Interviewer: The target is a class IV aminotransferase from Bacillus.

Target sequence: TVPAEKEGVILQVRRNTPEGPFRLKSHHFLNNLYGKRELGHDAAKEGIFLTEGGAVAEGIVSNIFWRKDGCVYTPSLDTGILDGVTRRYVIERLADMGIEVIQGVYPLEELLFADEAWMTNSVQEIVPFRRIGSTEFPGKDGNLSKRLQEAYTNDRKAAKDYI

Starting minibinder: GMDEVLADALELLEEMMAHVIADLESEQVRRGSRDWRERERRLAMLRRWHRIIKAMHREYRRRAGLN

A model of the two together, with the target as the first chain:
């Protein structure tokens, strides 16, 4: 059972992924474990790592997106994050909708001042944040995250029908 | 305690394995092909270990007094 929305917790533990082509999901295990222990056991929460330089990186088990006005943003792969399968889906799907996802290195404030934010991963799919730190967000009432999850669900059903 | 630490590590491992399995399930490969058969073998192995890790996680949460 996936919560309809999440609370994002900004972790004090920083993401320690080296720059470069050697990004492997498994080499983060201890870093993720420290983050998980800081976060605790609440399924409605996701821990958000910042890079050592204070930029938004990724969740413990997710990638992070946000919308400000008509633009959508996500940290670039140069921050050392994993290029998740659902992350790639969201980028491509938004492009199909005429919305370019701008990838970059962003301070925490850019995420906190967003109009809408959500996380992605292959198990929970697309889940909006209702709060990050002390900042409130639309949560499940967010228009774009809702449209993305509907599209994801429809695309999954269409794939099952042909396989 | 140690049981709590182990429960947390097993929970994380369980989540990471679920993601690996989901990613493999999402790959578009032709049914019956060599790549498809290899993916199915890998999924079967991952699913078996995933069940084992889930059981271990549940046991250590119980020992630690967690849910």
């Amino acid at each position: 059972t996936v919560p309809a929305e999440k609370e994002g917790v900004i972790l004090q533990v920083r993401r320690n992924t080296p720059e470069g082509p050697f990004r492997l999901k498994s080499h983060h295990f201890l870093n993720n474990l420290y983050g998980k222990r800081e976060l605790g056991h609440d399924a409605a929460k996701e821990g958000i790592f910042l890079t050592e330089g204070g930029a938004v990186a990724e969740g413990i088990v997710s990638n992070i997106f946000w919308r400000k006005d008509g633009c959508v943003y996500t940290p670039s792969l140069d921050t050392g994050i994993l290029d998740g399968v659902t992350r790639r889906y969201v980028i491509e799907r938004l492009a199909d909708m005429g919305i370019e996802v701008i990838q970059g290195v962003y301070p925490l404030e850019e995420l906190l001042f967003a109009d809408e934010a959500w996380m992605t991963n292959s198990v929970q799919e697309i889940v909006p944040f209702r709060r990050i730190g002390s900042t409130e967000f639309p949560g499940k009432d967010g228009n774009l995250s809702k449209r993305l999850q509907e599209a994801y669900t429809n695309d999954r059903k269409a794939a099952k029908d042909y396989i | 305690g140690m049981d709590e630490v182990l429960a947390d590590a097993l929970e994380l491992l369980e989540e990471m394995m679920a993601h690996v399995i989901a990613d493999l399930e999402s790959e578009q490969v032709r049914r019956g092909s060599r790549d498809w058969r290899e993916r199915e073998r890998r999924l079967a192995m991952l699913r078996r270990w995933h069940r084992i890790i889930k059981a271990m996680h549940r046991e250590y949460r119980r020992r630690a007094g967690l849910n």

Designer: All structures and binding outcomes here are predictions, with no experiment behind them.

Interviewer: The binder's Asp8, in helix 1, forms a salt bridge with the target's Arg37 and a hydrogen bond to its His41. Is D8N harmful or helpful to the complex?

Designer: Harmful, by prediction, and the binder can no longer be placed reliably. Asparagine keeps the size but loses the charge, so the salt bridge probably matters. The starting design remains the reference.

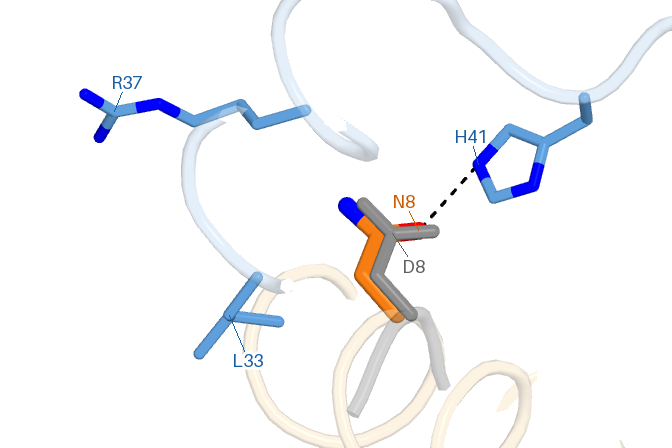
D8N near the target's Leu33, Arg37 and His41, with the old side chain gray, the new one orange and target residues blue. These views use one predicted model apiece and draw its polar contacts as dashes; the text goes by what most predictions agree on, which may be fewer bonds.

Interviewer: The binder's Arg61, in helix 2, also hydrogen-bonds to the target's His41. How does R61Q affect recognition?

Designer: Predicted recognition looks essentially the same. The shorter glutamine makes no lasting contact, so that bond seems dispensable.

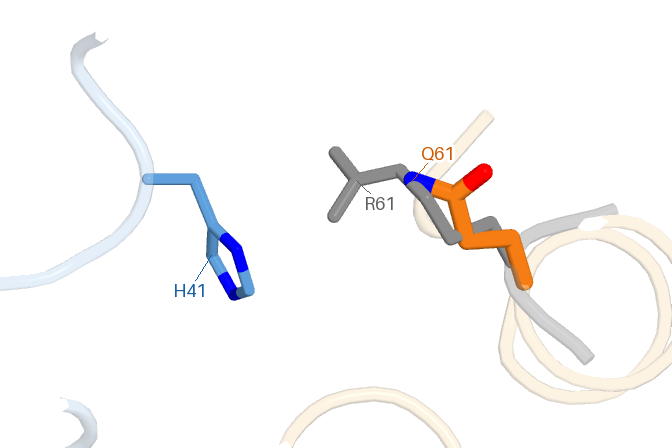
R61Q beside the target's His41.

Interviewer: The binder's Glu15 pairs with the target's Lys36. Is binding gained or reduced with E15L?

Designer: Neither, in the prediction. Leucine meets the target's Val61, while the binder's Glu11 stops resting against Lys36. The hydrophobic contact may offset the lost salt bridge.

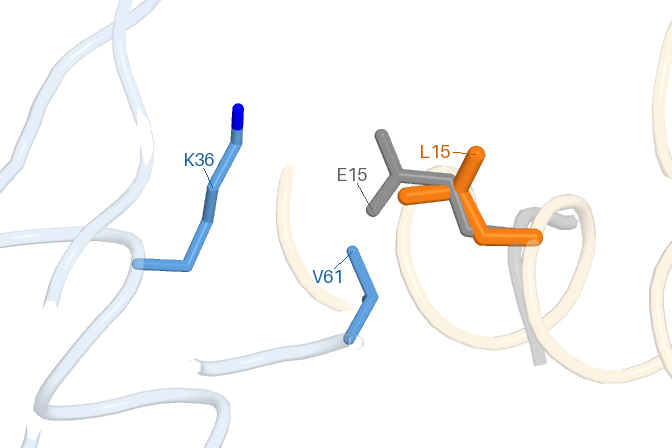
E15L with the target's Lys36 and Val61.

Interviewer: What about E4R+D23T? In helix 1, Glu4 grazes the target's Arg37, while Asp23 lies against the target's Val85 and hydrogen-bonds to its Ser122.

Designer: It is predicted to be very harmful, leaving no dependable placement. Arg4 might repel Arg37, and threonine might not reproduce the bond to Ser122, but the effects can't be separated.

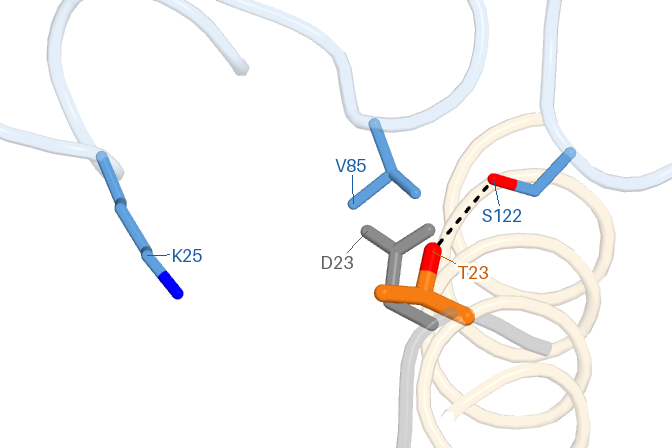
D23T with the target's Lys25, Val85 and Ser122.

Interviewer: The binder's His19, in helix 1, sits against the target's Val61, Asn121 and Val123. What does H19N do to recognition?

Designer: Predicted recognition improves, and this becomes the reference. Asparagine gives up Val61, keeps the other two, and hydrogen-bonds to the backbone of the target's Ser122 and Val123. Its small amide probably fits that loop's exposed polar groups better than the ring does.

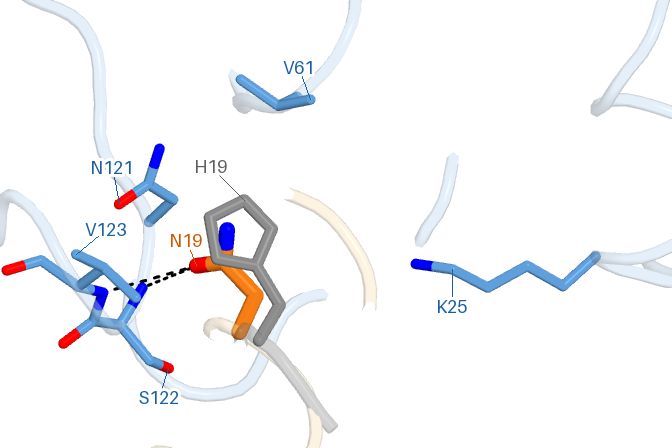
H19N among the target's Lys25, Val61, Asn121, Ser122 and Val123.

Interviewer: The binder's Val5 brushes the target's Arg37, and Asp23 contacts the target's Val85 and Ser122. Is binding gained or reduced with V5E+D23Q?

Designer: Sharply reduced in the model, with no trustworthy arrangement of the pair. Both poor double mutants replace Asp23, which suggests its short, charged side chain matters, though neither isolates it.

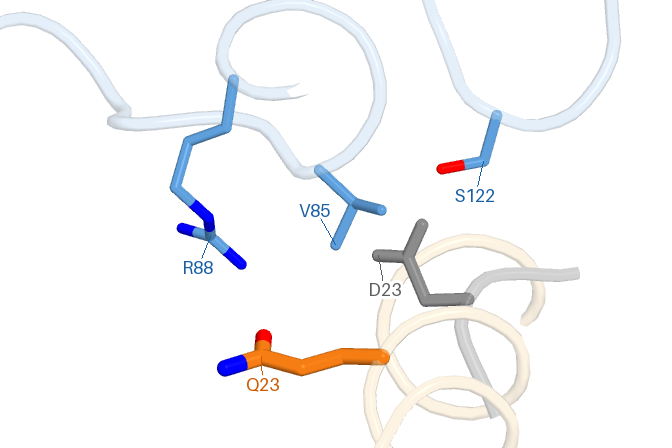
D23Q with the target's Val85, Arg88 and Ser122.

Interviewer: Gln28, in the binder's loop between the helices, has no stable contact with the target. Does Q28R harm or help?

Designer: Neither; the prediction is roughly neutral, so it isn't kept. Arginine just skims the target's Asp155 and Ala159, apparently too lightly to matter.

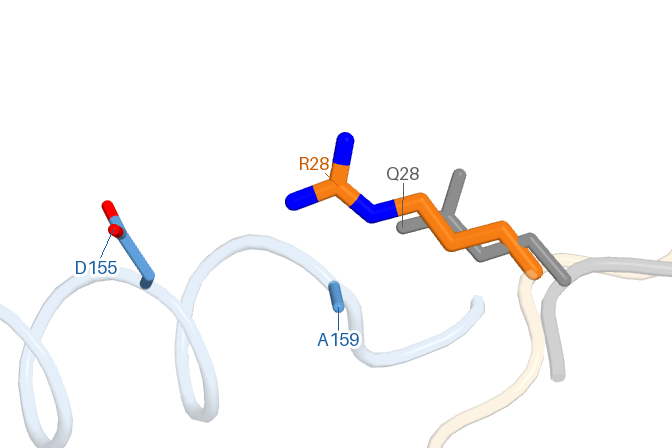
Q28R near the target's Asp155 and Ala159.

Interviewer: And recognition with Q28R+E38R? Like Gln28, Glu38 in helix 2 has no regular partner on the target.

Designer: It improves in the prediction, and both mutations join H19N in the reference. Arg28 now lies against the target's Val85 and Tyr89. The binder's Val29 also reaches Val85, its Asp35 forms a salt bridge with the target's Arg88, and its Arg39 hydrogen-bonds to the backbone of the target's Asp83.

Arg38 itself stays out of contact. Since Q28R alone changes little, E38R seems to act indirectly, perhaps by settling the loop and the start of helix 2. Whether it would suffice alone is unknown.

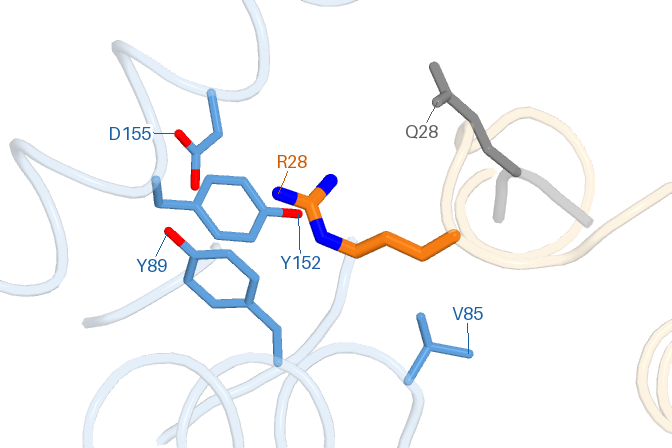
Q28R with the target's Val85, Tyr89, Tyr152 and Asp155, the old binder overlaid on the new pose.

Interviewer: Met45, in helix 2, leans on the target's Lys25. Is binding gained or reduced with M45L?

Designer: Predicted binding is unchanged. Leucine keeps the contact, so either nonpolar side chain seems to suit the lysine's hydrocarbon stem.

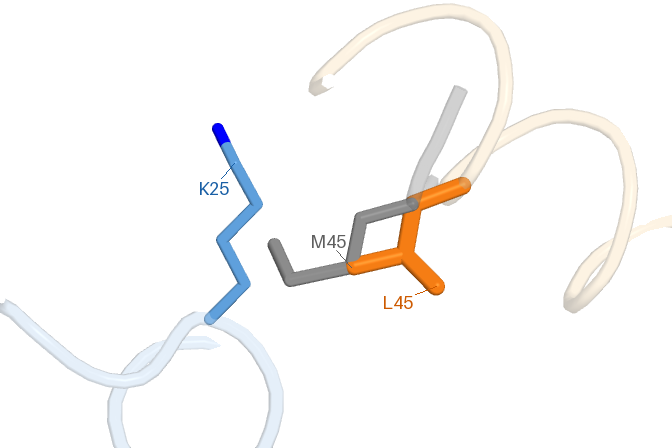
M45L beside the target's Lys25.

Interviewer: Arg42, also in helix 2, doesn't consistently touch the target. Is R42D harmful or helpful?

Designer: Very harmful, by prediction. Aspartate makes no contact either, but the binder shifts. Its Asp8 loses the bond to the target's His41, and its Leu13 and Arg28 leave the target's Phe29 and Val85, respectively. New contacts from the binder's Ala9 and Arg61 don't compensate. The charge reversal may disturb the binder's own structure.

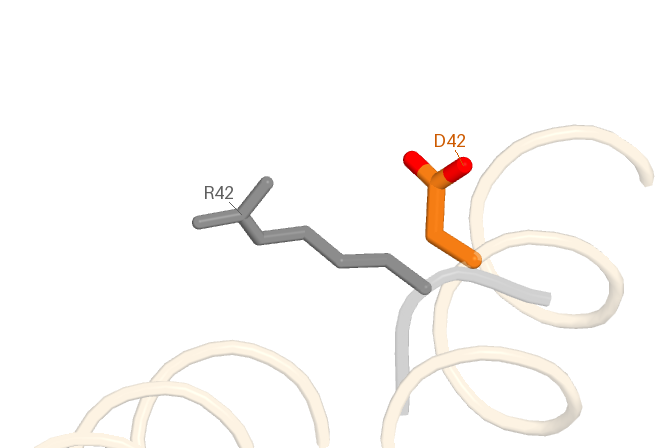
R42D, with the old binder overlaid on the new pose.

Interviewer: How is recognition with R41E+R42D? Neither of these binder arginines has a lasting contact.

Designer: Predicted recognition suffers badly. Neither acid engages the target, and the binder moves, breaking its Asp8 bond to the target's His41 and pulling Arg28 off the target's Val85 and Tyr89. R42D alone does similar damage, so R41E's share is unclear.

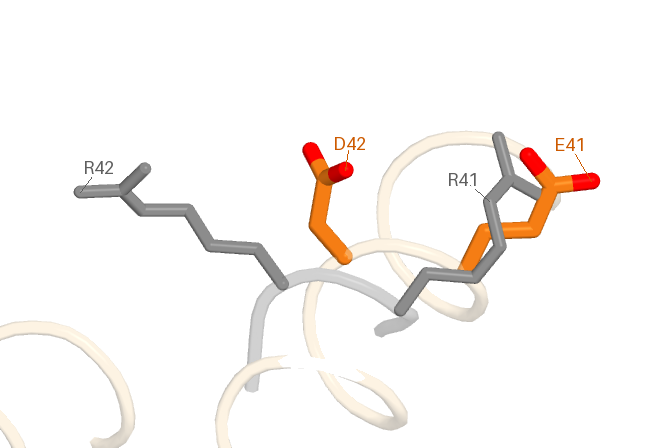
R41E+R42D, with the old binder overlaid on the new pose.

Interviewer: Val20, in helix 1, makes no persistent target contact. Is binding gained or reduced with V20R?

Designer: Greatly reduced, in the model. Arginine finds no partner, and the binder shifts, losing the salt bridge to the target's Arg37 and the contacts with its Val85 and Tyr89. A long, charged side chain may disrupt how the binder's helices fit together.

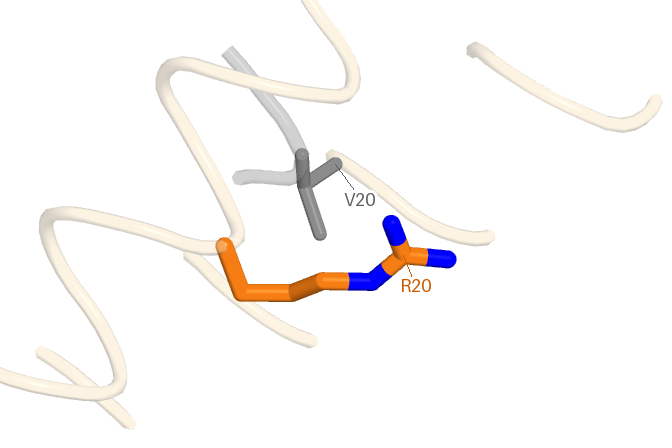
V20R, with the old binder overlaid on the new pose.

Interviewer: Does V20R+N67Q harm or help? Asn67 ends the binder and, like Val20, has no steady hold on the target.

Designer: The predicted harm is again large. Neither new residue makes contact, and the same interactions go as with V20R alone, which is enough to account for it.

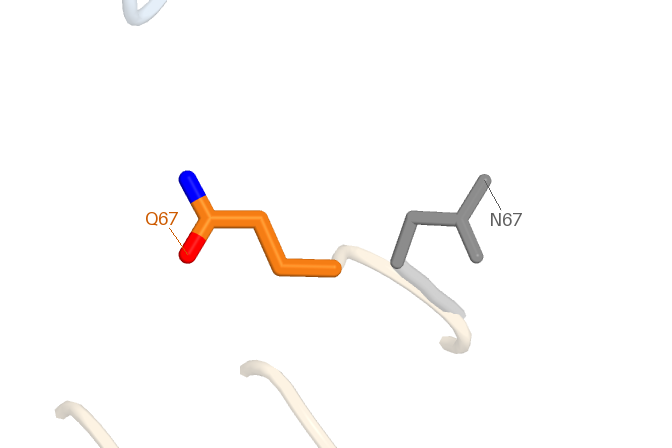
N67Q, with the old binder overlaid on the new pose.

Interviewer: What happens to recognition with R42D+M45L? The binder's Arg42 has no target partner, and Met45 touches the target's Lys25.

Designer: It suffers heavily in the prediction. The binder is displaced, neither new residue holds the target, and the Asp8 hydrogen bond and Arg28 contacts disappear. M45L alone is neutral, which points to R42D.

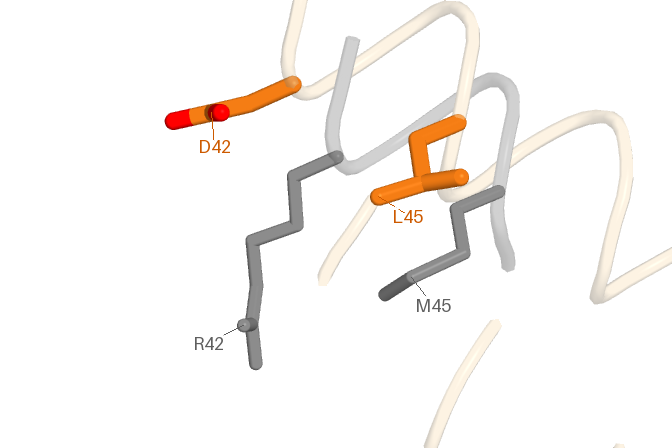
R42D+M45L, with the old binder overlaid on the new pose.

Interviewer: Is binding gained or reduced with W36Y+R42D? Both original residues sit in helix 2 without stable target contacts.

Designer: Neither; predicted binding holds, and the reference stays. Asp42 now touches the target's Leu24, while Tyr36 makes no contact. W36Y appears to make the aspartate tolerable, so the cost of R42D depends on its surroundings. The contacts don't explain how.

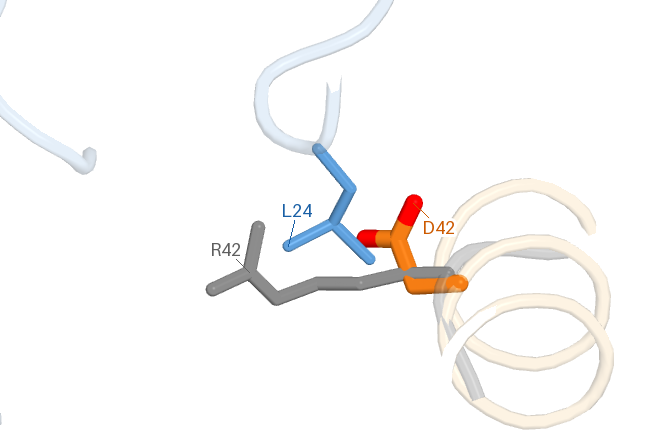
R42D beside the target's Leu24.

Interviewer: Leu13 in helix 1 and Ile53 in helix 2 both rest on the target's Phe29. Is L13W+I53M harmful or helpful?

Designer: Strongly harmful, as predicted for the pair. Trp13 still touches Phe29 and the binder's Ala9 joins it, but Met53 doesn't. The binder shifts, and its loop leaves the target's Val85 and Tyr89, with Arg28 moving to the target's Ala159. Tryptophan may be too bulky here, though either mutation could be responsible.

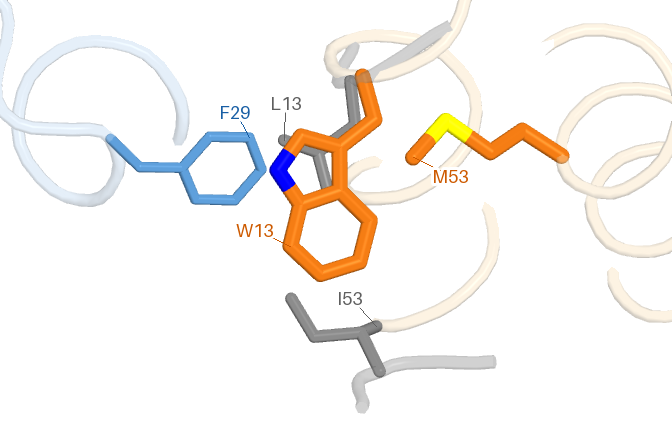
L13W+I53M around the target's Phe29.

Interviewer: How does N67Q alone, at the binder's unengaged tail, affect recognition?

Designer: Predicted recognition is essentially the same. Glutamine makes no contact either, as one might expect from a conservative swap at a free end.

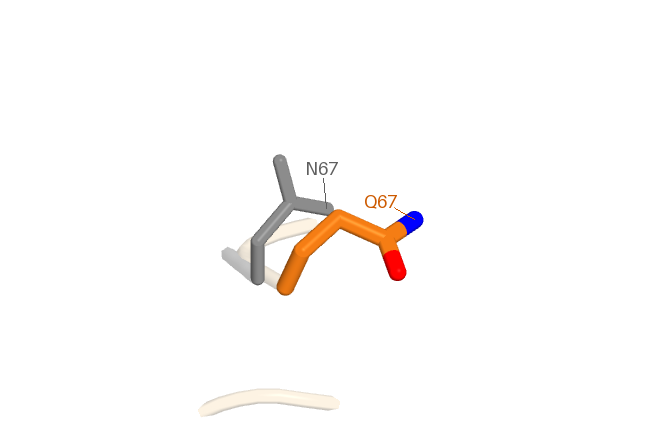
N67Q at the binder's C-terminus.

Interviewer: The binder's Asn19 touches the target's Asn121 and bonds to the backbone of its Ser122 and Val123. Is binding gained or reduced with N19P?

Designer: Severely reduced in the prediction, with no reliable placement. Proline lacks the side-chain amide for those bonds and probably distorts helix 1 as well.

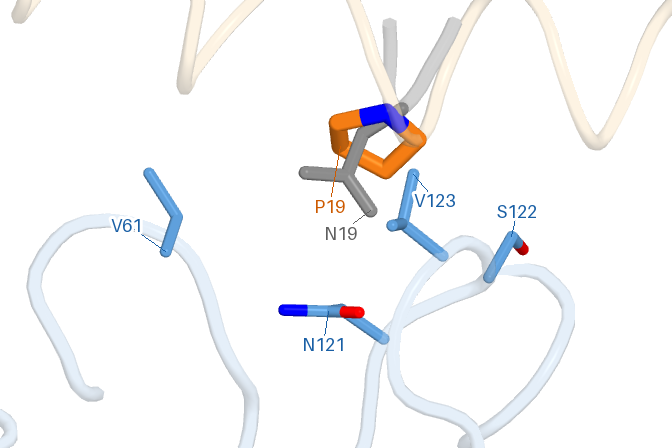
N19P overlaid on the reference pose, with the target's Val61, Asn121, Ser122 and Val123.

Interviewer: Ala64, near the end of helix 2, has no regular target contact. Does A64V harm or help?

Designer: Neither, by prediction. Valine stays out of contact too, and the extra bulk seems tolerated.

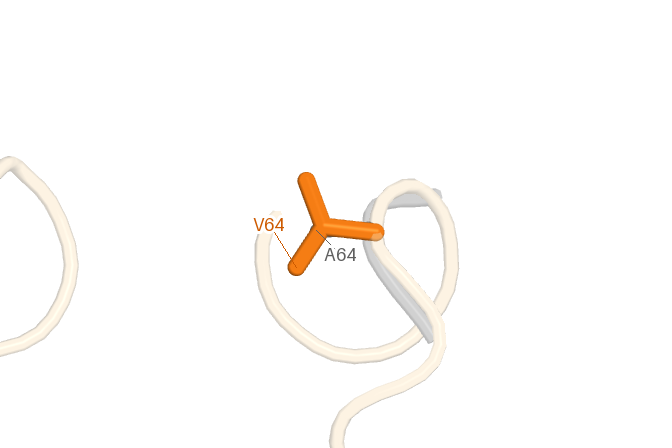
A64V in the binder's helix 2.

Interviewer: Which design comes out best overall?

Designer: The reference carrying H19N+Q28R+E38R. Its predicted interface is confident and far better than the starting one.

Final sequence: GMDEVLADALELLEEMMANVIADLESERVRRGSRDWRRRERRLAMLRRWHRIIKAMHREYRRRAGLN

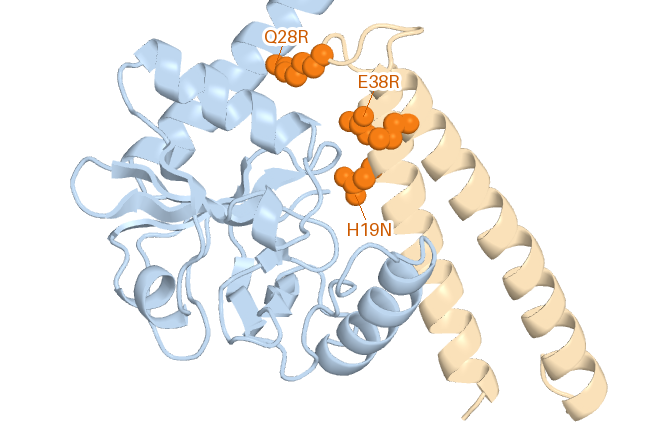
The final complex, with the target pale blue, the binder pale orange and the mutated side chains as orange spheres.

Interviewer: So what does this target want from a binder?

Designer: The predictions favor acids at binder positions 8 and 11, facing the target's Arg37 and Lys36, with His41 nearby. They favor aliphatic side chains at 9, 12, 13 and 53 over the target's Phe29 and Leu33. At the target's Ser122 loop, they favor a small amide at 19 that bonds to the backbone, and probably aspartate at 23.

The binder's Arg28 and Val29 cover the patch around the target's Val85, apparently helped by Arg38, while its Asp35 pairs with the target's Arg88. Methionine or leucine serves at 45, and positions 15, 61, 64 and 67 tolerate the swaps tried.

The predictions argue against neutralizing Asp8, proline at 19, arginine at 20, tryptophan at 13 together with methionine at 53, and aspartate at 42 unless tyrosine accompanies it at 36. Even residues that never touch the target can decide how the modelled binder sits.